# Mutating an antibody Fv against an archaeal OB-fold protein

The target was the nucleic acid binding OB-fold protein (tRNA/helicase-type) from Methanococcus maripaludis.

Target sequence (residues unprefixed): MYNLQKIGEIDQSLIENKIAIIGTVIGLENDENYDKLEIEDASGKIIISKDKSVKLTTGSRILAFGTLKITPKGLIIFSEAIVDISESSPKLLGKFMEKIKNYEI

Starting Fv (heavy chain H:, light chain L:, each numbered sequentially): VH: EVQLVESGGGLVQPGGSLRLSCAASGFPISYSDTHWVRQAPGKGLEWVAYINFGSSGTSYADSVKGRFTISADTSKNTAYLQMNSLRAEDTAVYYCARLYVLQNGPNTPQNLTLKFYWGQGTLVTVSS VL: DIQMTQSPSSLSASVGDRVTITCRASQSIYDSLAWYQQKPGKAPKLLIYSEGILSSGVPSRFSGSRSGTDFTLTISSLQPEDFATYYCQQGFSRPRTFGQGTKVEIK

A model of the two together, with the target as the first chain:
């Protein structure tokens, strides 16, 4: 079960928790086995590790689900699912997020 | 300065119960994850159970699910493993391990410090 | 469950040797791998976490690396105190499984 978090509210108390975030991709770094995204919302920035099969560009707006882990780069979300929501309205996204809080993934 | 002390091990008959304790000193139990790891004689390490005090989440290895319960008492800075319906294959040294994360500011590498602690272990023998 | 396949099961080496131990995850675990050292009658000691970060007080002769789902612990110049059993553990998902262990023995 995933809880939606503002990026700036993510701290050590959430390590190993399943979390969801919404934000804009502001950076992308490729690696041999997985890629890293830098994601920004109004409250802060965070790095997400993602599967290479997920294709995203800088400027994409995303909804990401994952587990918070402690790493040498800080607290990072190891993603389990990423949804590109660049074309979603704020109102529709709000309704979608209410339904997701009630679903198991 | 920082210590984890396991206690509560001993000899017990199959079907019996024991309660292990993992008391910490020198750091608070808050913002720490507690793991129980066991090692049967001459065997490797086996993860047993986990409690995250930030979320109160718990998790168990399949081999102990329904028989073991992990809990914590923050006022005593102590985690517990209640072991019921014990079997011969539960015979092992039980270690308490804690990951504690110190955060001094925004989420950046410079503001995060990990501390990993292991106890010395407590022996549980299940024998008829 | 994620299986961690560790190799070799044991090895014999002399002081000064370079020793490598490998651990393969059955699926992607990102960088979530730790290495432990255990001497007889003692609790495990964390050497490396997050694939390649040395725990506090661990000598620089220990290093970790990754290629895909293959993780390697390297001891660049084996010392007398390094004869022990070494375990990997994945921290990506529960249960947080260990490798079978590698016993490093004096030749």

All structures and binding outcomes described here were computed, and none was measured.

## The light-chain loops and the Ile15–Glu16 patch

Round 1 tried L:Y30S in CDR-L1, which was predicted to weaken binding. The tyrosine had rested against the target's Tyr34, Ser49, Lys50 and Phe78 and hydrogen-bonded to the Ser79 backbone. With serine, the Fv could not be placed reliably, probably because so short a side chain cannot span that surface.

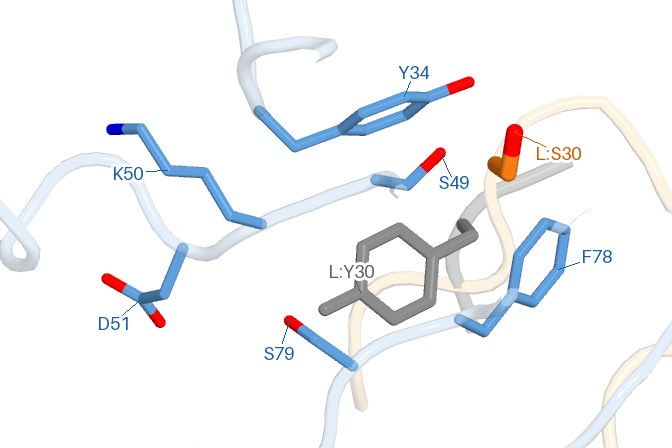
L:Y30S overlaid on the parent pose, with the old side chain gray, the new one orange, and target residues including Tyr34 and Phe78 blue. Dashes in these pictures mark polar contacts in a single prediction; the text counts only contacts that most of the models share.

Round 2 combined H:S30D, H:N52Y and H:N107P, one in each heavy-chain CDR, and underperformed in silico. H:Ser30 had no stable contact, but H:Asn52 and H:Asn107 had hydrogen-bonded to the backbones of Ile15 and Leu75, respectively. Proline cannot donate such a bond, which may have mattered, though the variant's pose was uncertain and no mutation was isolated.

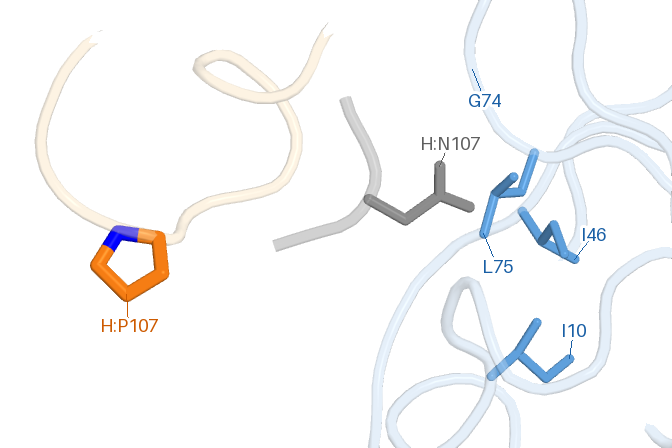
H:N107P overlaid on the parent pose near Gly74 and Leu75.

In round 3, H:Y50R, H:V101G and L:R96Y were together inferior by the score. H:Tyr50 (CDR-H2) had touched Glu16, L:Arg96 (CDR-L3) had formed a salt bridge with it, and H:Val101 (CDR-H3) had lain against Gln12 and Ile15. No dependable structure emerged, but giving up both an ion pair and valine's nonpolar surface was plausibly costly.

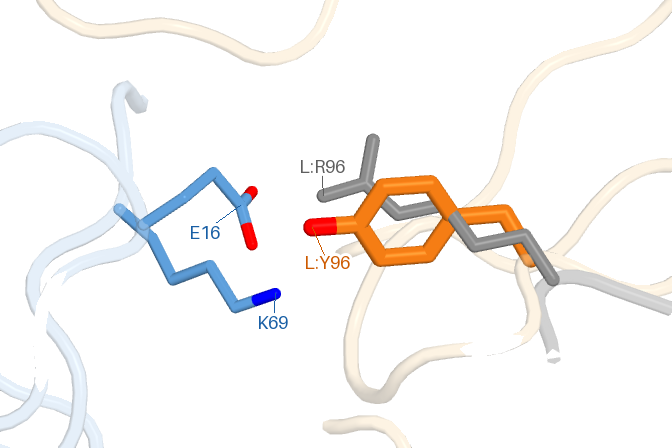
L:R96Y superimposed on the parent pose beside Glu16 and Lys69.

Round 4 brought in H:V101N, L:G91S and L:F92E, and also underperformed in silico. Both CDR-L3 residues had bonded to Lys69 through their backbones, and L:Phe92 had leaned on Phe78. Polar replacements may have suited Ile15 and Phe78 poorly, although the binding mode was too uncertain to tell.

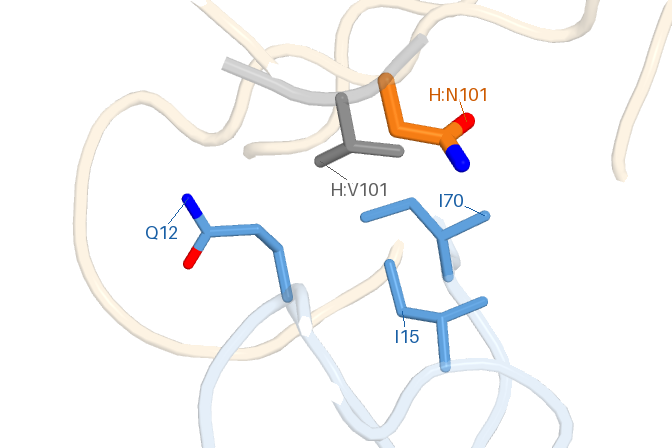
H:V101N overlaid on the parent pose among Gln12, Ile15 and Ile70.

Round 5 tested L:S32R in CDR-L1, and predicted binding weakened. The serine had only grazed Lys69 and Phe78. Arginine would put bulk and positive charge beside that lysine, a possible reason why no convincing complex was found.

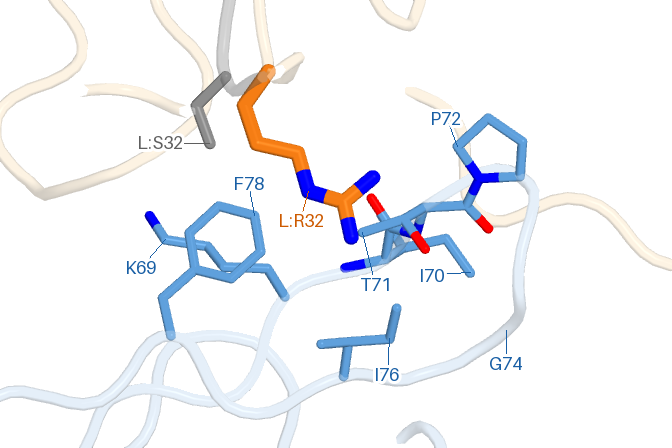
L:S32R superimposed on the parent pose near Lys69 and Phe78.

## The Pro72 loop and its flanking strands

Round 6 made L:I53Y in CDR-L2, which was predicted to strengthen binding and entered the parent sequence. Both side chains contacted Pro72, and aromatic faces often pair well with proline rings. That may explain a gain that came despite the loss of the hydrogen bond from H:Ser55 to Asn17.

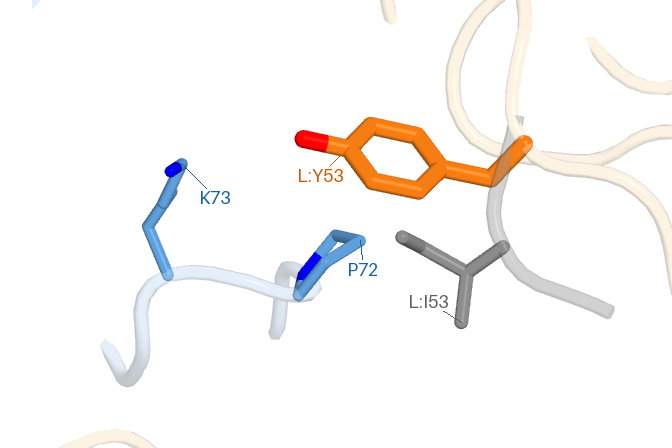
L:I53Y beside Pro72 and Lys73.

Round 7, with H:Y50K, H:P109E and L:F92Y, was far inferior by the score. The original residues had contacted Glu16, Lys73 and Phe78, respectively. On paper the new lysine and glutamate complemented the target's charges, yet the variant had no trustworthy pose. Flexible charged chains may have been poor substitutes for fitted rings.

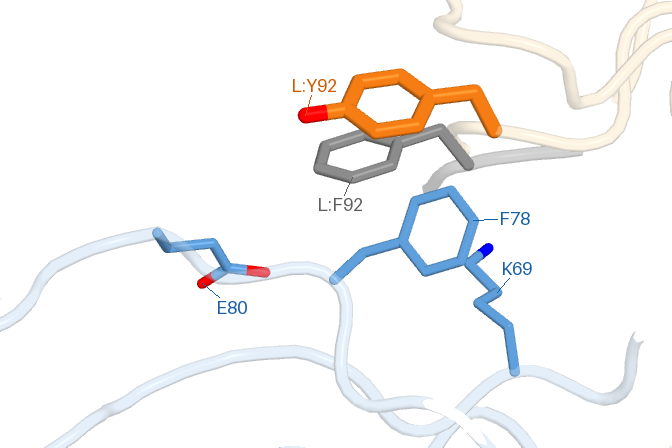
L:F92Y with Lys69, Phe78 and Glu80.

Round 8 paired H:L112V with L:S32E and was about level in silico, so neither was kept. In CDR-H3, valine preserved leucine's contacts with Ile70 and Gly74, while the glutamate reached Lys69 and Phe78 more fully than serine had. H:Leu114 gained Thr71, but H:Gln103 lost its bond to the Gln12 backbone, so the changes may have cancelled.

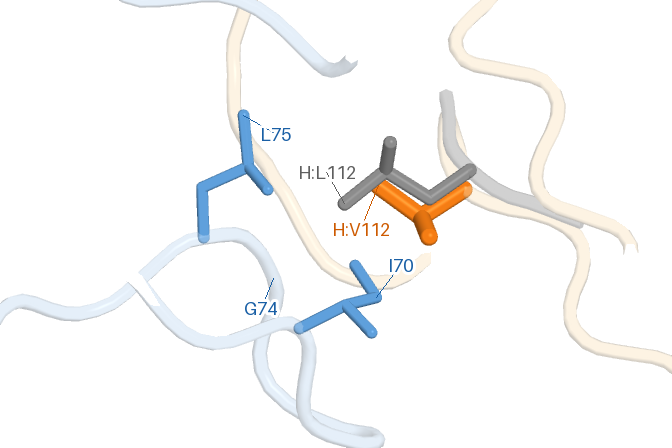
H:L112V next to Ile70, Gly74 and Leu75.

Round 9 introduced H:L102H and L:S50F, leaving predicted binding essentially unchanged and the parent sequence intact. Either residue at H:102 merely brushed Gln12. The phenylalanine in CDR-L2 added Thr71 and Phe78 to serine's Pro72 contact, but the wider footprint brought the pair no evident benefit.

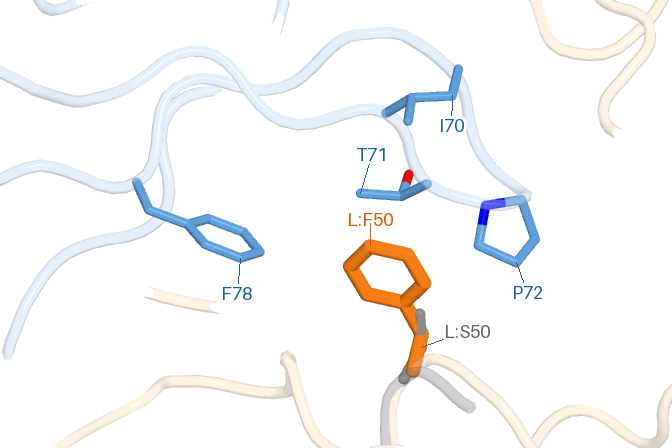
L:S50F with Thr71, Pro72 and Phe78.

## The surfaces around Phe78 and Ile15

In round 10, H:N52Y, L:S32L and L:F92Y outperformed the parent sequence in silico and were carried forward. H:Tyr52 hydrogen-bonded to Asn17, replacing asparagine's bond to the Ile15 backbone. L:Leu32 settled against Lys69 and Phe78, while L:Tyr92 kept the backbone bond to Lys69 but gave up Phe78. Leucine plausibly suited the aromatic ring and lysine's aliphatic stem, though the credit cannot be divided. Both tyrosines had appeared in losing combinations, so a failed set need not condemn each member.

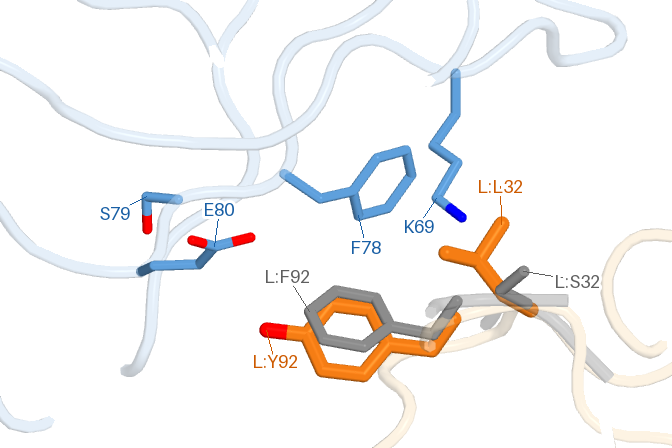
L:F92Y and L:S32L around Lys69 and Phe78.

Round 11 combined H:D33F with H:L112V, proved superior by the score, and became the parent sequence. In CDR-H1, aspartate had scarcely reached Ile15 and Glu16, whereas phenylalanine lay against both, and H:Tyr50 gained a hydrogen bond to Glu16. H:Val112 retained Ile70 but lost Gly74 and Leu75, and H:Gln103 lost its bond to the Gln12 backbone. Since the valine had earlier belonged to a neutral pair, the likelier contributor was the ring that replaced a negative charge near Glu16.

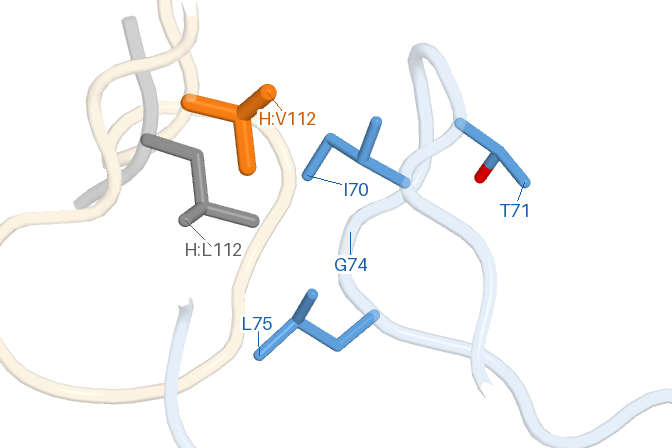
H:L112V near Ile70, Thr71, Gly74 and Leu75.

Round 12 tried H:Y50R with L:Y30H and was predicted to weaken binding. Arginine exchanged tyrosine's hydrogen bond to Glu16 for a salt bridge. Histidine kept the same packing partners but bonded to Ser49 and Asp51 instead of Ser49 and Ser79. Elsewhere, the bonds from L:Gly91 to Lys69 and from L:Arg94 to the Glu16 backbone disappeared. These losses may have outweighed the gains, which included a salt bridge from L:Asp31 to Lys36.

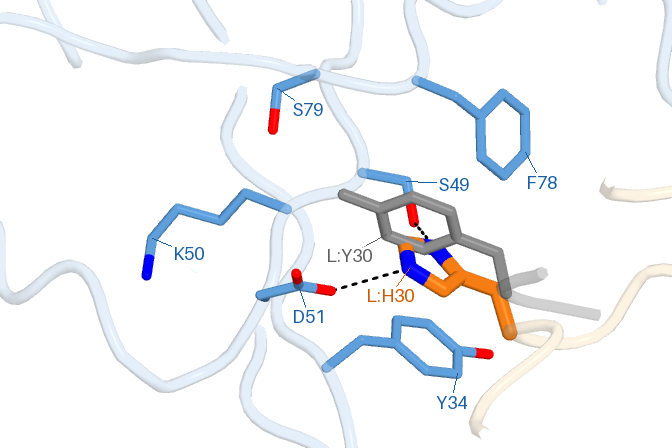
L:Y30H among Tyr34, Ser49, Asp51, Phe78 and Ser79.

Round 13, H:F33R plus L:L32V, underperformed by a wide margin in silico. H:Phe33 had covered Ile15 and Glu16, and L:Leu32 had met Lys69 and Phe78. The variant's placement was unresolved, but arginine may have matched Ile15 badly, and valine may have lacked leucine's reach.

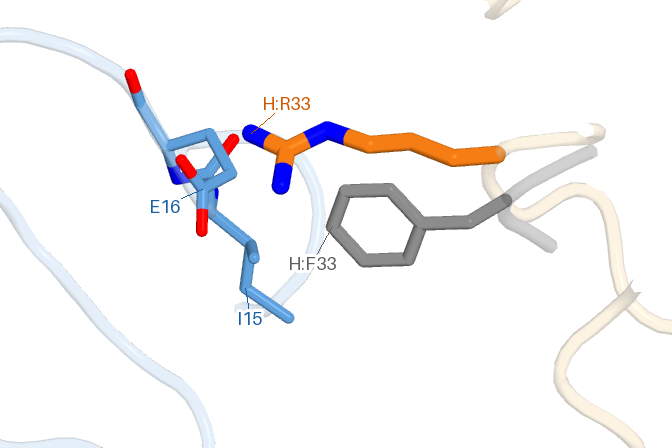
H:F33R overlaid on the parent pose beside Ile15 and Glu16.

## CDR-H2 and the light-chain rim

Round 14 made H:Y52N, L:Y53N and L:R94Q, which were jointly inferior by the score. By then H:Tyr52 had been touching Ile15 and bonding to the Gln12 backbone, whereas asparagine only skimmed Ser13 and Ile15. L:Asn53 lost Pro72, and L:Gln94 in CDR-L3 lost the bond to the Glu16 backbone. H:Phe33, H:Tyr50 and L:Ser50 also shed interactions, suggesting that the shorter side chains loosened both patches.

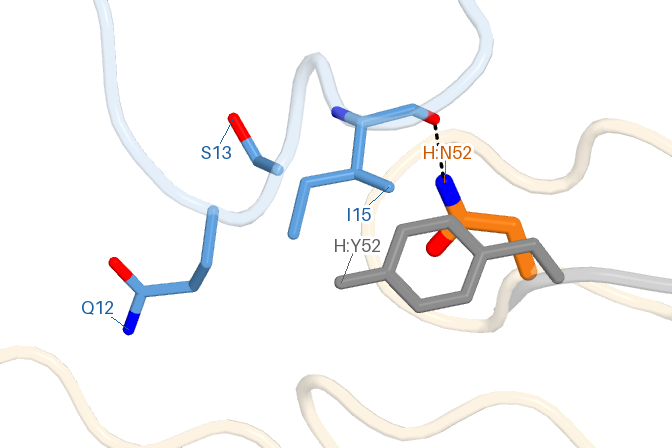
H:Y52N near Gln12, Ser13 and Ile15.

Round 15 coupled L:L32H to the framework mutation L:Y49E, and predicted binding weakened. Histidine held Phe78 but lost Lys69, while glutamate still touched Pro72, now without an aromatic face. Some heavy-chain contacts appeared, but H:Val112 left Ile70, and L:Tyr30 lost Lys50 and its bond to the Ser49 backbone. Poorer nonpolar packing is a reasonable explanation.

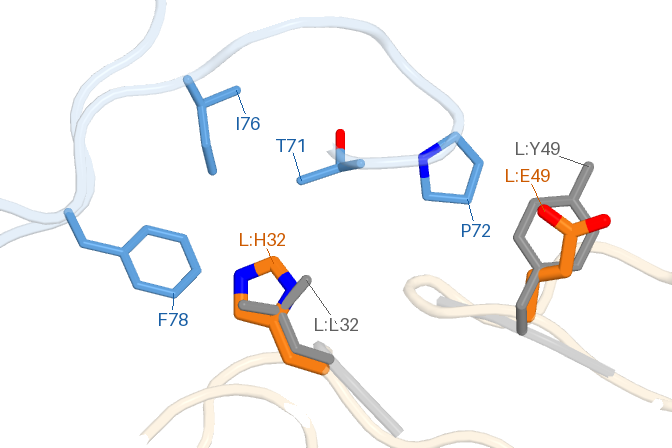
L:L32H and L:Y49E near Pro72 and Phe78, with the parent binder overlaid on the new pose.

Round 16 tested H:G57Q with H:Q110E, a pair that was predicted to strengthen binding and was kept. In CDR-H2, glycine had made no lasting contact, whereas glutamine lay against Glu16 and hydrogen-bonded to Asn17. H:Ser55 gained a bond to the Ile15 backbone, although L:Tyr30 lost bonds to Ser49 and Ser79. Neither residue at H:110 in CDR-H3 engaged the target steadily, so the contacts point to H:Gln57 without excluding an effect of the added charge.

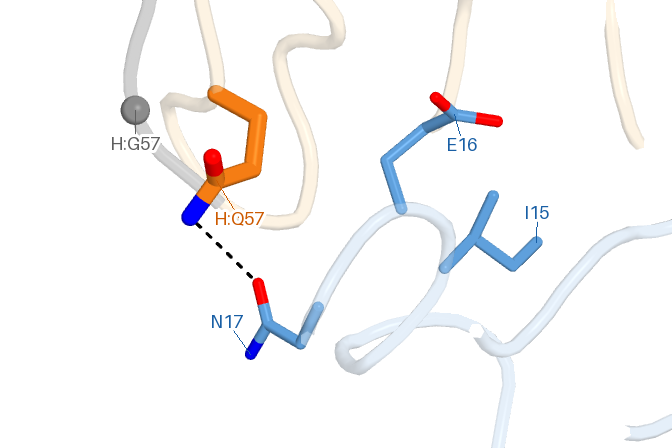
H:G57Q beside Ile15, Glu16 and Asn17.

## The interface as a whole

The best design came from round 16 and far outperformed the start in silico, though its interface was modelled with only moderate confidence. It carried H:D33F, H:N52Y, H:G57Q, H:Q110E, H:L112V, L:S32L, L:I53Y and L:F92Y.

Final sequence: VH: EVQLVESGGGLVQPGGSLRLSCAASGFPISYSFTHWVRQAPGKGLEWVAYIYFGSSQTSYADSVKGRFTISADTSKNTAYLQMNSLRAEDTAVYYCARLYVLQNGPNTPENVTLKFYWGQGTLVTVSS VL: DIQMTQSPSSLSASVGDRVTITCRASQSIYDLLAWYQQKPGKAPKLLIYSEGYLSSGVPSRFSGSRSGTDFTLTISSLQPEDFATYYCQQGYSRPRTFGQGTKVEIK

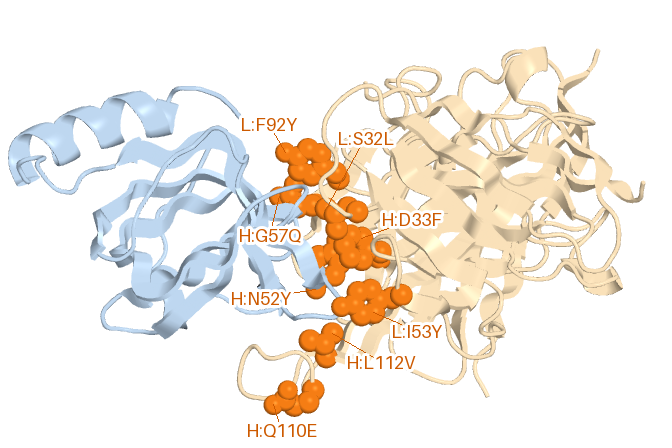
The final complex, with the target pale blue, the binder pale orange, and side chains that differ from the start as orange spheres.

On the light chain, the predictions favored tyrosine at L:30 against Tyr34 and Phe78, and tyrosine at L:53 against Pro72, both supported by single mutations. Combined mutations pointed to leucine at L:32 and to preserving the backbone bonds from L:91 and L:92 to Lys69.

Around Ile15, Glu16 and Asn17, the favored arrangement had aromatic rings at H:33, H:50 and H:52, glutamine at H:57, and arginines at L:94 and L:96 pairing with Glu16. CDR-H3 supplied aliphatic side chains at H:101, H:112 and H:114 for Ile70, plus H:Asn107 for the Leu75 backbone. These preferences rest on grouped mutations or modelled contacts alone.

The predictions argued against serine at L:30 and arginine at L:32. Every combination that put a positive charge at H:33 or H:50 also lost ground, even when a salt bridge to Glu16 formed, so keeping rings there looked safer than trading them for charge complementarity.